# Designing an antibody against Paenibacillus Host factor-I protein

Target, Host factor-I protein: MKLIDRYNIYFLSLSKITVFLSNGRIVRGHIIQLHDDFLSIHDRTYGPIDIPFQSVVAVAPMSNLRKRTKKKRVVRTQAIPLSQA

Starting Fv, heavy (HC) and light (LC) chains each numbered sequentially: VH: QVQLVQSGGEVKKPGASVKVSCKASGYTFTDHLMSWVRQAPGQGLEWMGWIITDSGYAKYAQKVQGRVSMTIDTHTSTANMELRSLRSDDTAVYYCAKLNDYYDGDVFIGAIAVWGQGTTVTVSS VL: DVVMTQSPLSLPVTLGQPASISCRSSQSVLKYNGNYFLSWFQQRPGQSPRRLIYKASTRASGVPDRFSGSGSGTDFTLKISRVEAEDVGVYYCMQLNAQRFTFGGGTKVEIK

Predicted complex (target, then binder):
């Protein structure tokens, strides 16, 4: 699978992603436009950002699976040891 | 518990505008897109658009493009939909709906998961 | 534009009997990693829609196991193994592609 095909799936499916840029910056959001040589992502802080594909070091989807697992573990652990009465 | 509570029903004349609000609770409002869907009397569901709730970027269905504006207020966790230049065929129940955060491998799949109670808008002369 | 066509439009069923609802897409439904971007919703009379099935075959939380979804490509089916009185309502399929949602026209399930 080419990387452009992966971007297209993220775009079509409304996936939230994290993009790691060659200048060390990180952009998070949804792809709002996908072009031949760049993607546009809507960032919470800066609004629409055009990212040339050549500037991308890595791309990751935002994972809610880790958040769900952490919340479940933390809630159970904290709930048990808080009371001796 | 996720809840979407919508504003009350409205009666409007042709040419007027209507604004429907949707207040969210029980989840982090800015983490999920909000979609708007309408249903004319005796008819099926029709998607109108969605909005990214942390930035206000919206995409509209072609049928309502140019007449609809979707906005957010993150302080009150409220999504708003305004429909302008109302016609009699805009008579419908209007729903807000939260997009799902379900996970399929390394892709979040956008899907409508939770619906508001609906807001009836009647457009009549 | 994707068109979602449901059949039948009306489905009278005897209590305790199975029901089967078809949904056909004008284009292959978007698929990733073996999962289709296709959902089923139930709308009971006077109520908001409720999600039943997502990813074509995964039941949403709290949905009874008498509901099942199947299909691939352009053809998808929702089945109710034993219809109960509370299953009366209109059922809709929905797909996501090109950042746009498209609903089927609906299938009314009623007890005869």
């Amino acid at each position: 699978m080419k990387l452009i095909d992966r971007y297209n799936i993220y775009f079509l499916s409304l996936s939230k992603i994290t993009v790691f840029l060659s200048n060390g910056r990180i952009v998070r959001g949804h792809i709002i436009q996908l072009h031949d040589d760049f993607l546009s992502i809507h960032d919470r802080t800066y609004g629409p950002i055009d990212i040339p594909f050549q500037s991308v070091v890595a791309v990751a989807p935002m994972s809610n699976l880790r958040k769900r697992t952490k919340k479940k573990r933390v809630v159970r652990t904290q709930a048990i040891p808080l009371s001796q009465a | 518990q996720v809840q979407l509570v919508q504003s009350g029903g409205e009666v409007k004349k042709p040419g007027a505008s209507v604004k429907v609000s949707c207040k969210a609770s029980g989840y982090t409002f800015t983490d999920h897109l909000m979609s708007w869907v309408r249903q004319a009397p005796g008819q099926g569901l029709e998607w109108m658009g969605w909005i990214i709730t942390d930035s206000g970027y919206a995409k509209y269905a072609q049928k309502v493009q140019g007449r609809v504006s979707m906005t957010i207020d993150t302080h009150t966790s409220t999504a708003n939909m305004e429909l302008r230049s109302l016609r009699s065929d805009d008579t419908a129940v209007y729903y807000c709906a939260k997009l799902n955060d379900y996970y399929d491998g390394d892709v979040f799949i956008g899907a409508i998961a939770v619906w508001g109670q609906g807001t009836t808008v009647t457009v009549s002369s | 534009d994707v068109v979602m066509t449901q059949s039948p439009l009306s489905l009278p069923v005897t209590l305790g009997q199975p029901a089967s609802i078809s949904c056909r897409s004008s284009q292959s439904v978007l698929k990733y990693n073996g999962n289709y971007f296709l959902s089923w919703f139930q709308q009971r009379p006077g109520q908001s829609p409720r999600r039943l099935i997502y990813k074509a075959s995964t039941r949403a939380s709290g949905v009874p196991d008498r509901f099942s979804g199947s299909g691939s490509g352009t053809d998808f089916t929702l089945k109710i193994s034993r219809v109960e009185a509370e299953d009366v309502g209109v059922y809709y399929c929905m797909q996501l592609n090109a950042q746009r949602f498209t609903f089927g026209g609906g299938t009314k399930v009623e007890i005869k």

All structures and binding outcomes here come from computation, and none has been tested experimentally.

## Design 1

HC Gly105 has no stable contact, while HC Asp106 forms a salt bridge with target Arg6 and touches Pro61. What does HC G105S/D106N do?

Prediction: Computed binding goes up, making this the incumbent. The pose shifts and neither new residue holds a steady contact, so the gain has no clear explanation.

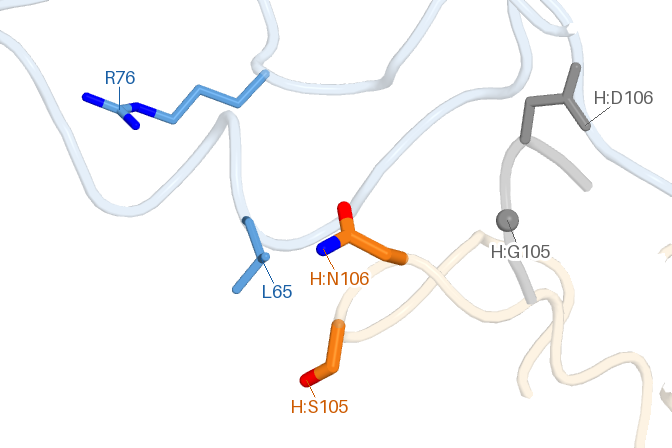
HC G105S/D106N with target Leu65 and Arg76, the old binder overlaid on the new pose (old side chains gray, new orange, target blue). Only one of the repeated predictions is pictured each time, with dashes for its possible hydrogen bonds; the text goes by what most predictions agree on, which may be fewer bonds.

## Design 2

HC Ser105 makes no lasting contact and HC Gly110 grazes target Ser13. LC Leu96 rests on target Ser13 and Leu14, and LC Ala98 hydrogen-bonds to target Leu12, backbone to backbone. How does HC S105H/G110V with LC L96A/A98L fare?

Prediction: Predicted affinity decreases. HC Val110 now covers target Ser13 and Leu14, but LC Ala96 and Leu98 only brush target Leu12. Lost backbone bonds from LC positions 98 and 99 may outweigh the new packing.

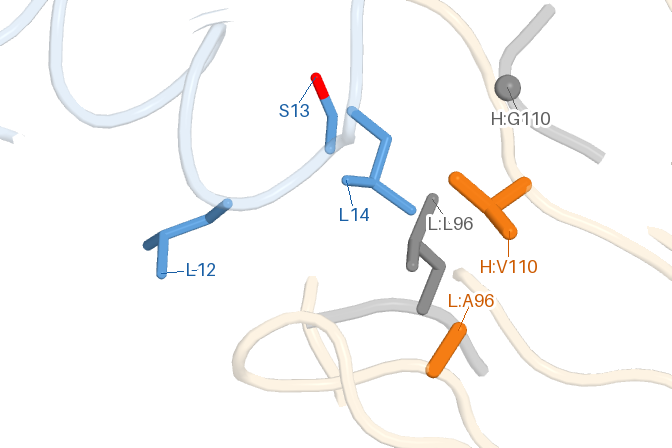
LC L96A and HC G110V beside target Leu12, Ser13 and Leu14.

## Design 3

HC Thr30 skims target Lys16, and LC Phe37 lies against target Ser13. What follows from HC T30W with LC F37K?

Prediction: The pair is expected to hurt. HC Trp30 scarcely reaches target Arg44, and LC Lys37 retains little contact with target Ser13, suggesting that flexible lysine replaces a flat ring poorly.

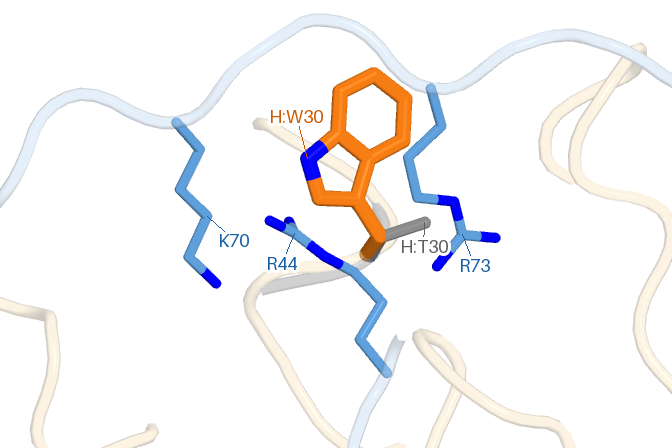
HC T30W, overlaid, with target Arg44, Lys70 and Arg73.

## Design 4

HC Leu33 contacts target Leu14 and His30. LC Tyr32 hydrogen-bonds to target Arg6 and leans on Ile9. What about HC L33H with LC Y32D?

Prediction: Computed binding goes down sharply. HC His33 adds a hydrogen bond to target His30, and LC Asp32 forms a salt bridge with target Arg6. These may not repay the cost of stripping water from polar groups beside hydrophobic residues.

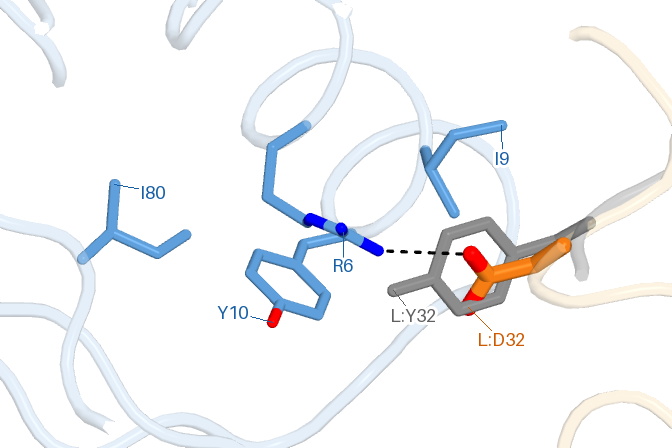
LC Y32D with target Arg6, Ile9 and Tyr10.

## Design 5

Besides HC Leu33 and LC Tyr32, consider HC Tyr57, on target Ile32 and His42, and HC Tyr102, on target Met62 and Asn64. Where does HC L33N/Y57L/Y102A with LC Y32F land?

Prediction: It is far inferior by the score. HC Asn33 trades packing for a hydrogen bond to target His30, HC Leu57 loses target Ile32, and HC Ala102 hardly touches anything. LC Phe32 packs more widely but cannot hydrogen-bond to target Arg6. Reduced HC packing is a plausible cause.

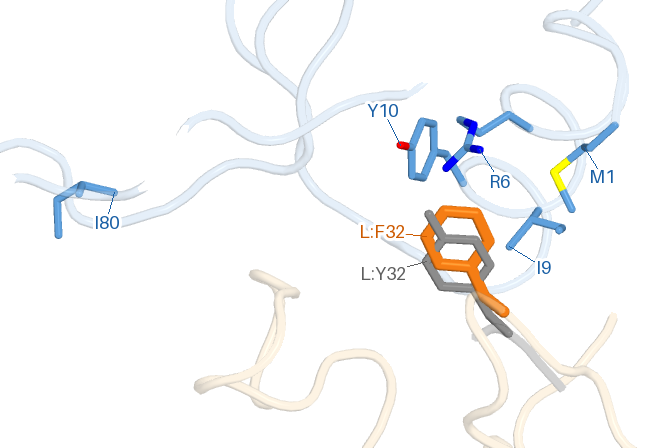
LC Y32F among target Met1, Arg6, Ile9 and Tyr10.

## Design 6

HC Ser55 hydrogen-bonds to target His42, which HC Tyr57 also touches. HC Tyr103 meets target Pro61 and the backbone of Met62 and Asn64, while LC Phe37 covers target Ser13. What happens with HC S55N/Y57T/Y103V and LC F37N?

Prediction: Predicted affinity decreases steeply. HC Asn55 keeps its bond, but HC Val103 loses target Asn64, and HC Thr57 and LC Asn37 make only glancing contact. Removing three aromatic rings probably leaves too little fitted surface.

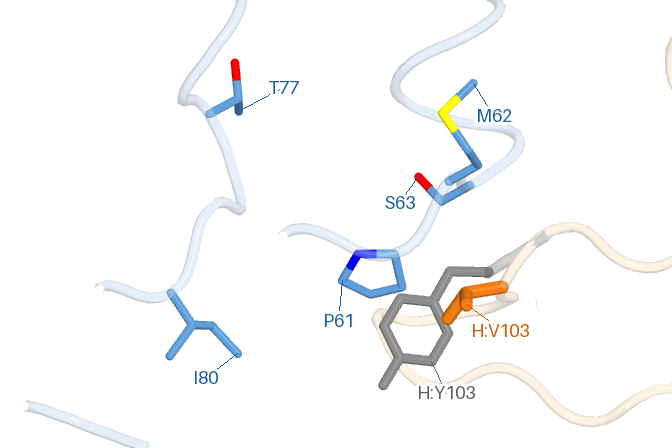
HC Y103V near target Pro61, Met62 and Ser63.

## Design 7

HC Ser105 has no steady partner, and LC Leu30 spans target Leu12 and Ser13. Does HC S105T with LC L30V matter?

Prediction: Computed binding goes down. The pose moves, HC Thr105 finds no partner, and LC Val30 reaches only target Leu12. Shorter reach may contribute, as may a lost backbone bond between LC Gln99 and target Leu12.

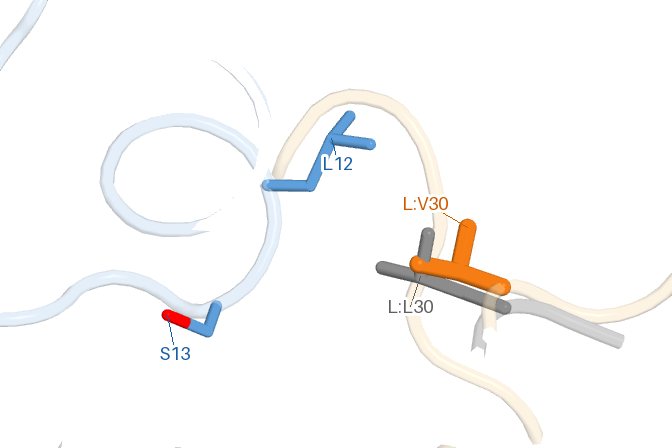
LC L30V beside target Leu12 and Ser13.

## Design 8

HC Phe108 sits on target Ser13 and Ser15, while LC Asn97 grazes target Leu12. How does HC F108L with LC N97F compare?

Prediction: It is inferior by the score. HC Leu108 contacts target Pro61 and Met62 instead, and LC Phe97 holds no contact. Leaving the target's serines may be the cost.

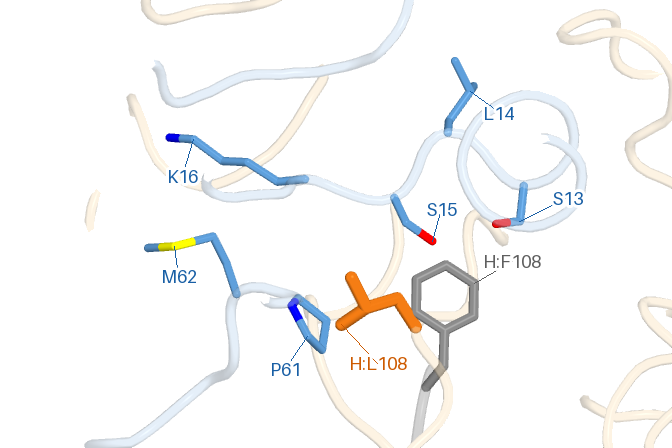
HC F108L with target Ser13, Ser15, Pro61 and Met62.

## Design 9

HC Asn106 lacks a stable contact. HC Phe108, HC Gly110 and LC Leu96 lie along target Ser13 to Ser15 without hydrogen-bonding to it. What comes of HC N106D/F108S/G110N with LC L96R?

Prediction: Predicted affinity increases, and this becomes the incumbent. HC Asp106 regains target Arg6 and hydrogen-bonds to Tyr10. HC Ser108 makes a backbone hydrogen bond with target Ser15, HC Asn110 bonds to the backbone of target Ser13, and LC Arg96 to that of target Leu12 and Ser13. Satisfying these polar groups plausibly helps, though no single mutation can be credited.

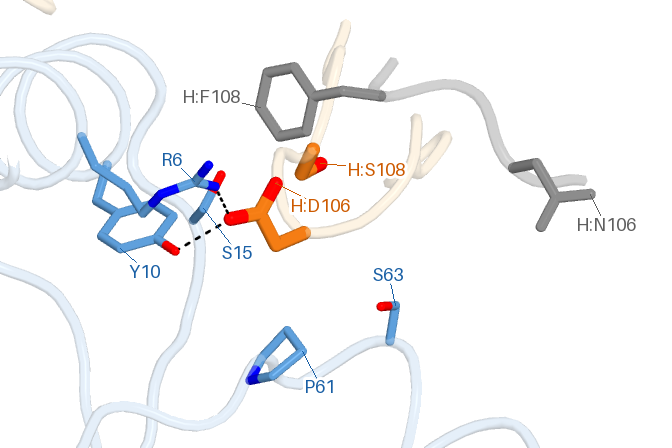
HC N106D/F108S, overlaid, with target Arg6, Tyr10 and Ser15.

## Design 10

HC His32 has no firm contact, HC Ser108 holds target Ser15, and LC Ala98 brushes target Leu12. LC Gln99 bonds to the target Phe11 backbone and nestles against Phe11, Leu12 and Leu14. What of HC H32Q/S108H with LC A98Y/Q99M?

Prediction: These mutations are expected to hurt badly. No reliable pose emerges, so contacts cannot explain the result, although methionine lacks glutamine's hydrogen-bonding amide.

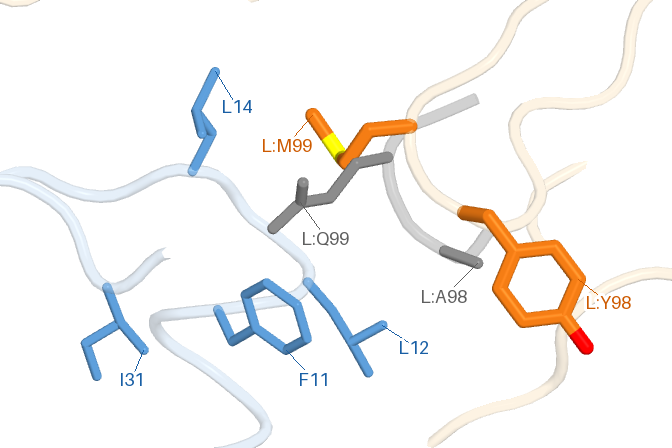
LC A98Y/Q99M with target Phe11, Leu12 and Leu14.

## Design 11

HC Ile52 rests on target His30, and LC Arg96 grips the target backbone at Leu12 and Ser13. Which way does HC I52R with LC R96Q go?

Prediction: Computed binding goes far down. In a shifted pose, HC Arg52 gains hydrogen bonds to target Leu14 and His30, but the shorter LC Gln96 loses its backbone bonds. Those may be the more valuable ones.

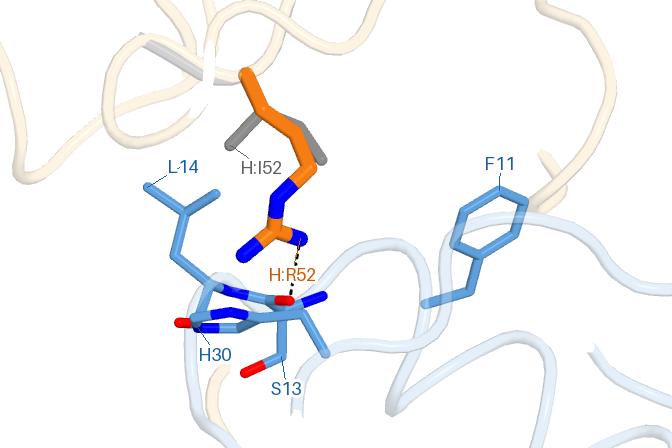
HC I52R, overlaid, beside target Leu14 and His30.

## Design 12

HC Asp54 forms a salt bridge with target Lys16 and a backbone hydrogen bond with Arg44. HC Ser108 engages target Ser15. What does HC D54S/S108I bring?

Prediction: Predicted affinity decreases. HC Ile108 adds packing on target Pro61 through Ser63, but HC Ser54 loses the salt bridge, and HC Asp106 lets go of target Tyr10 and Pro61. Lost charge pairing or crowding could be responsible.

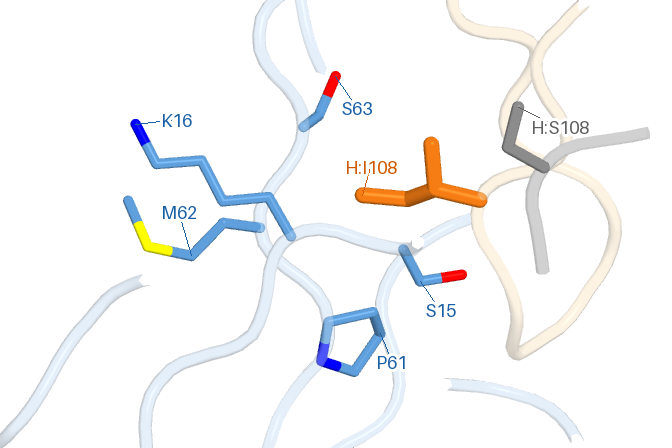
HC S108I with target Ser15, Pro61, Met62 and Ser63.

## Design 13

HC Asp31 grazes target Arg66, HC Ser105 now has a backbone hydrogen bond with target Ser63, and HC Asp106 engages target Arg6, Tyr10 and Pro61. LC Tyr32 leans on target Ile9. How does HC D31K/S105K/D106E with LC Y32E do?

Prediction: It is much inferior by the score. Neither lysine finds a partner, and HC Glu106 keeps the salt bridge but loses target Tyr10. LC Glu32 puts charge against hydrophobic target Ile9, probably a poor match.

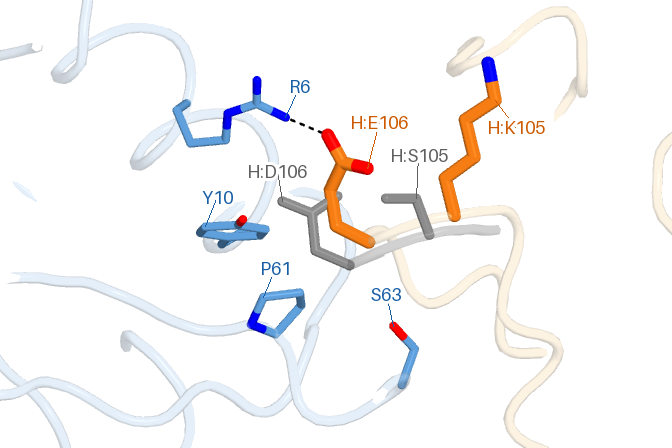
HC S105K/D106E with target Arg6, Tyr10, Pro61 and Ser63.

## Design 14

HC Tyr57 covers target Ile32 and His42, and HC Asp101 has no steady contact. LC Tyr32 meets target Ile9, and LC Arg96 holds the target backbone. What results from HC Y57R/D101E with LC Y32W/R96G?

Prediction: Computed binding goes down heavily. HC Arg57 keeps both neighbours, HC Glu101 stays unpaired, and LC Trp32 adds target Met1. LC Gly96 loses contact altogether, again suggesting that arginine's bonds matter.

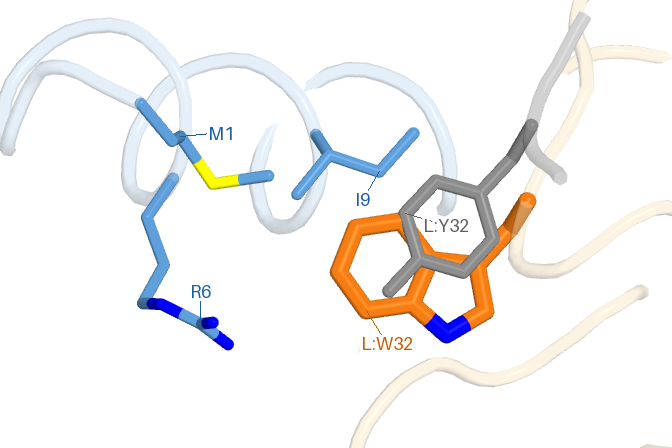
LC Y32W with target Met1, Arg6 and Ile9.

## Design 15

HC Tyr103 packs against target Ser63, with which HC Ser105 makes a backbone hydrogen bond. What is the effect of HC Y103Q/S105Q?

Prediction: The change is expected to hurt. HC Gln103 gains a hydrogen bond to target Ser63, while HC Gln105 loses one. The exchange may not cover the cost of ordering two flexible side chains.

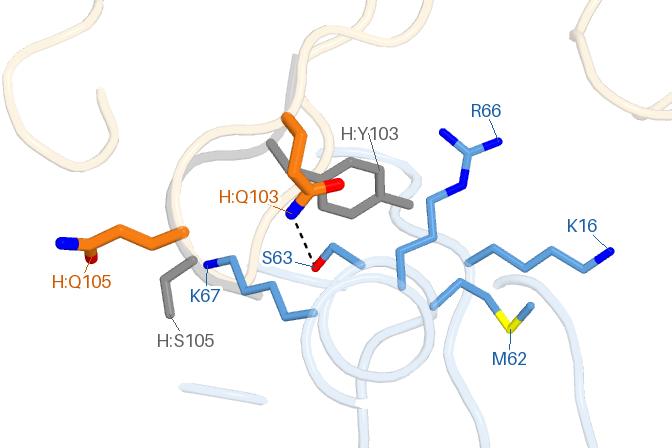
HC Y103Q/S105Q near target Met62, Ser63 and Arg66.

## Design 16

HC Ser55 touches target His42, and HC Val107 fits against target Ile9 and Tyr10. How does HC S55L/V107Y turn out?

Prediction: Predicted affinity decreases greatly. Both side chains grow, so crowding is possible, but there is no trustworthy pose to confirm it.

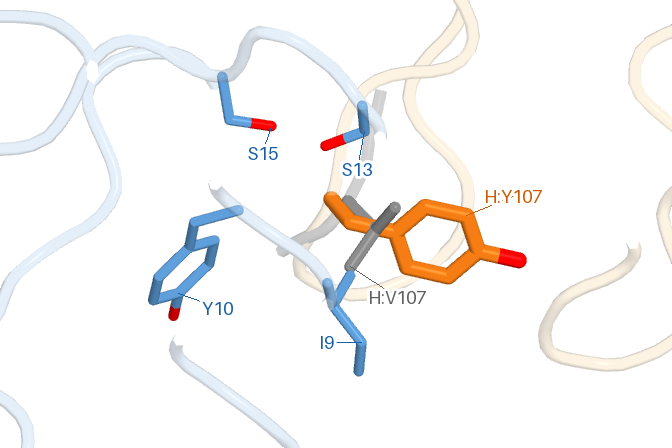
HC V107Y with target Ile9 and Tyr10.

## Design 17

HC Asp106 bonds to target Arg6 and Tyr10, and HC Ser108 to target Ser15. What does HC D106Q/S108H yield?

Prediction: Computed binding goes down. HC His108 adds a backbone hydrogen bond with target Ser13, but neutral HC Gln106 keeps only target Pro61. Losing aspartate's interactions may matter in this pose, although Design 1 improves without them.

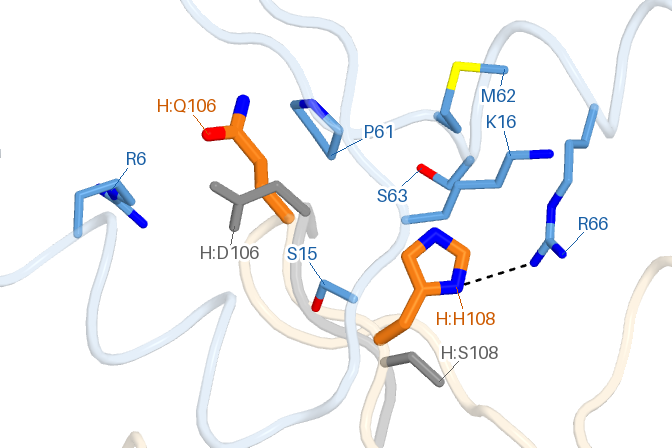
HC D106Q/S108H with target Arg6, Ser15 and Pro61.

## What this target wants

The best is Design 9, carrying HC G105S/F108S/G110N and LC L96R, with HC Asp106 restored. It is far superior to the start by the score, and its modelled interface is moderately confident.

Final sequence: VH: QVQLVQSGGEVKKPGASVKVSCKASGYTFTDHLMSWVRQAPGQGLEWMGWIITDSGYAKYAQKVQGRVSMTIDTHTSTANMELRSLRSDDTAVYYCAKLNDYYDSDVSINAIAVWGQGTTVTVSS VL: DVVMTQSPLSLPVTLGQPASISCRSSQSVLKYNGNYFLSWFQQRPGQSPRRLIYKASTRASGVPDRFSGSGSGTDFTLKISRVEAEDVGVYYCMQRNAQRFTFGGGTKVEIK

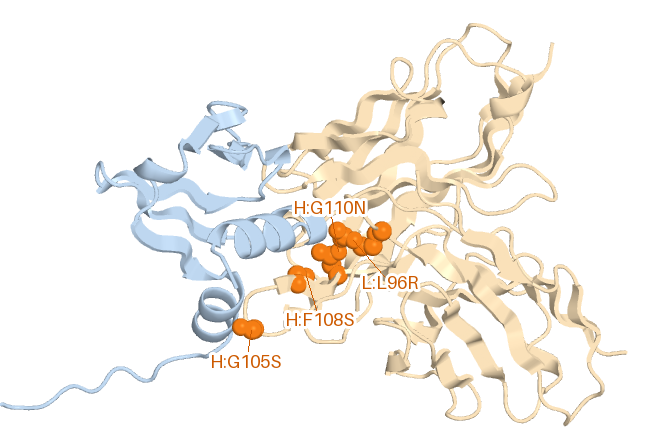
The final complex, target pale blue and binder pale orange, with changed side chains as orange spheres.

Because every design combines mutations, preferences at single positions remain inferences. The predictions favor hydrogen-bonding partners along target Phe11 to Ser15: long LC Arg96, the amides of LC Gln99 and HC Asn110, and small HC Ser108. They also favor aspartates at HC 54 and 106, facing target Lys16 and Arg6, and serine at HC 105, beside target Ser63.

Around these bonds, they favor fitted packing: HC Leu33 and Ile52 on target His30, HC Trp50 on target Leu14, HC Tyr57 on target Ile32 and His42, HC Val107 and LC Tyr32 on target Ile9, and LC Leu30 and Phe37 on target Leu12 and Ser13.

They disfavor shortening LC Arg96, replacing the contacting aromatics, enlarging HC Ser55 and Val107 together, and making hydrophobic contacts polar just to gain another bond.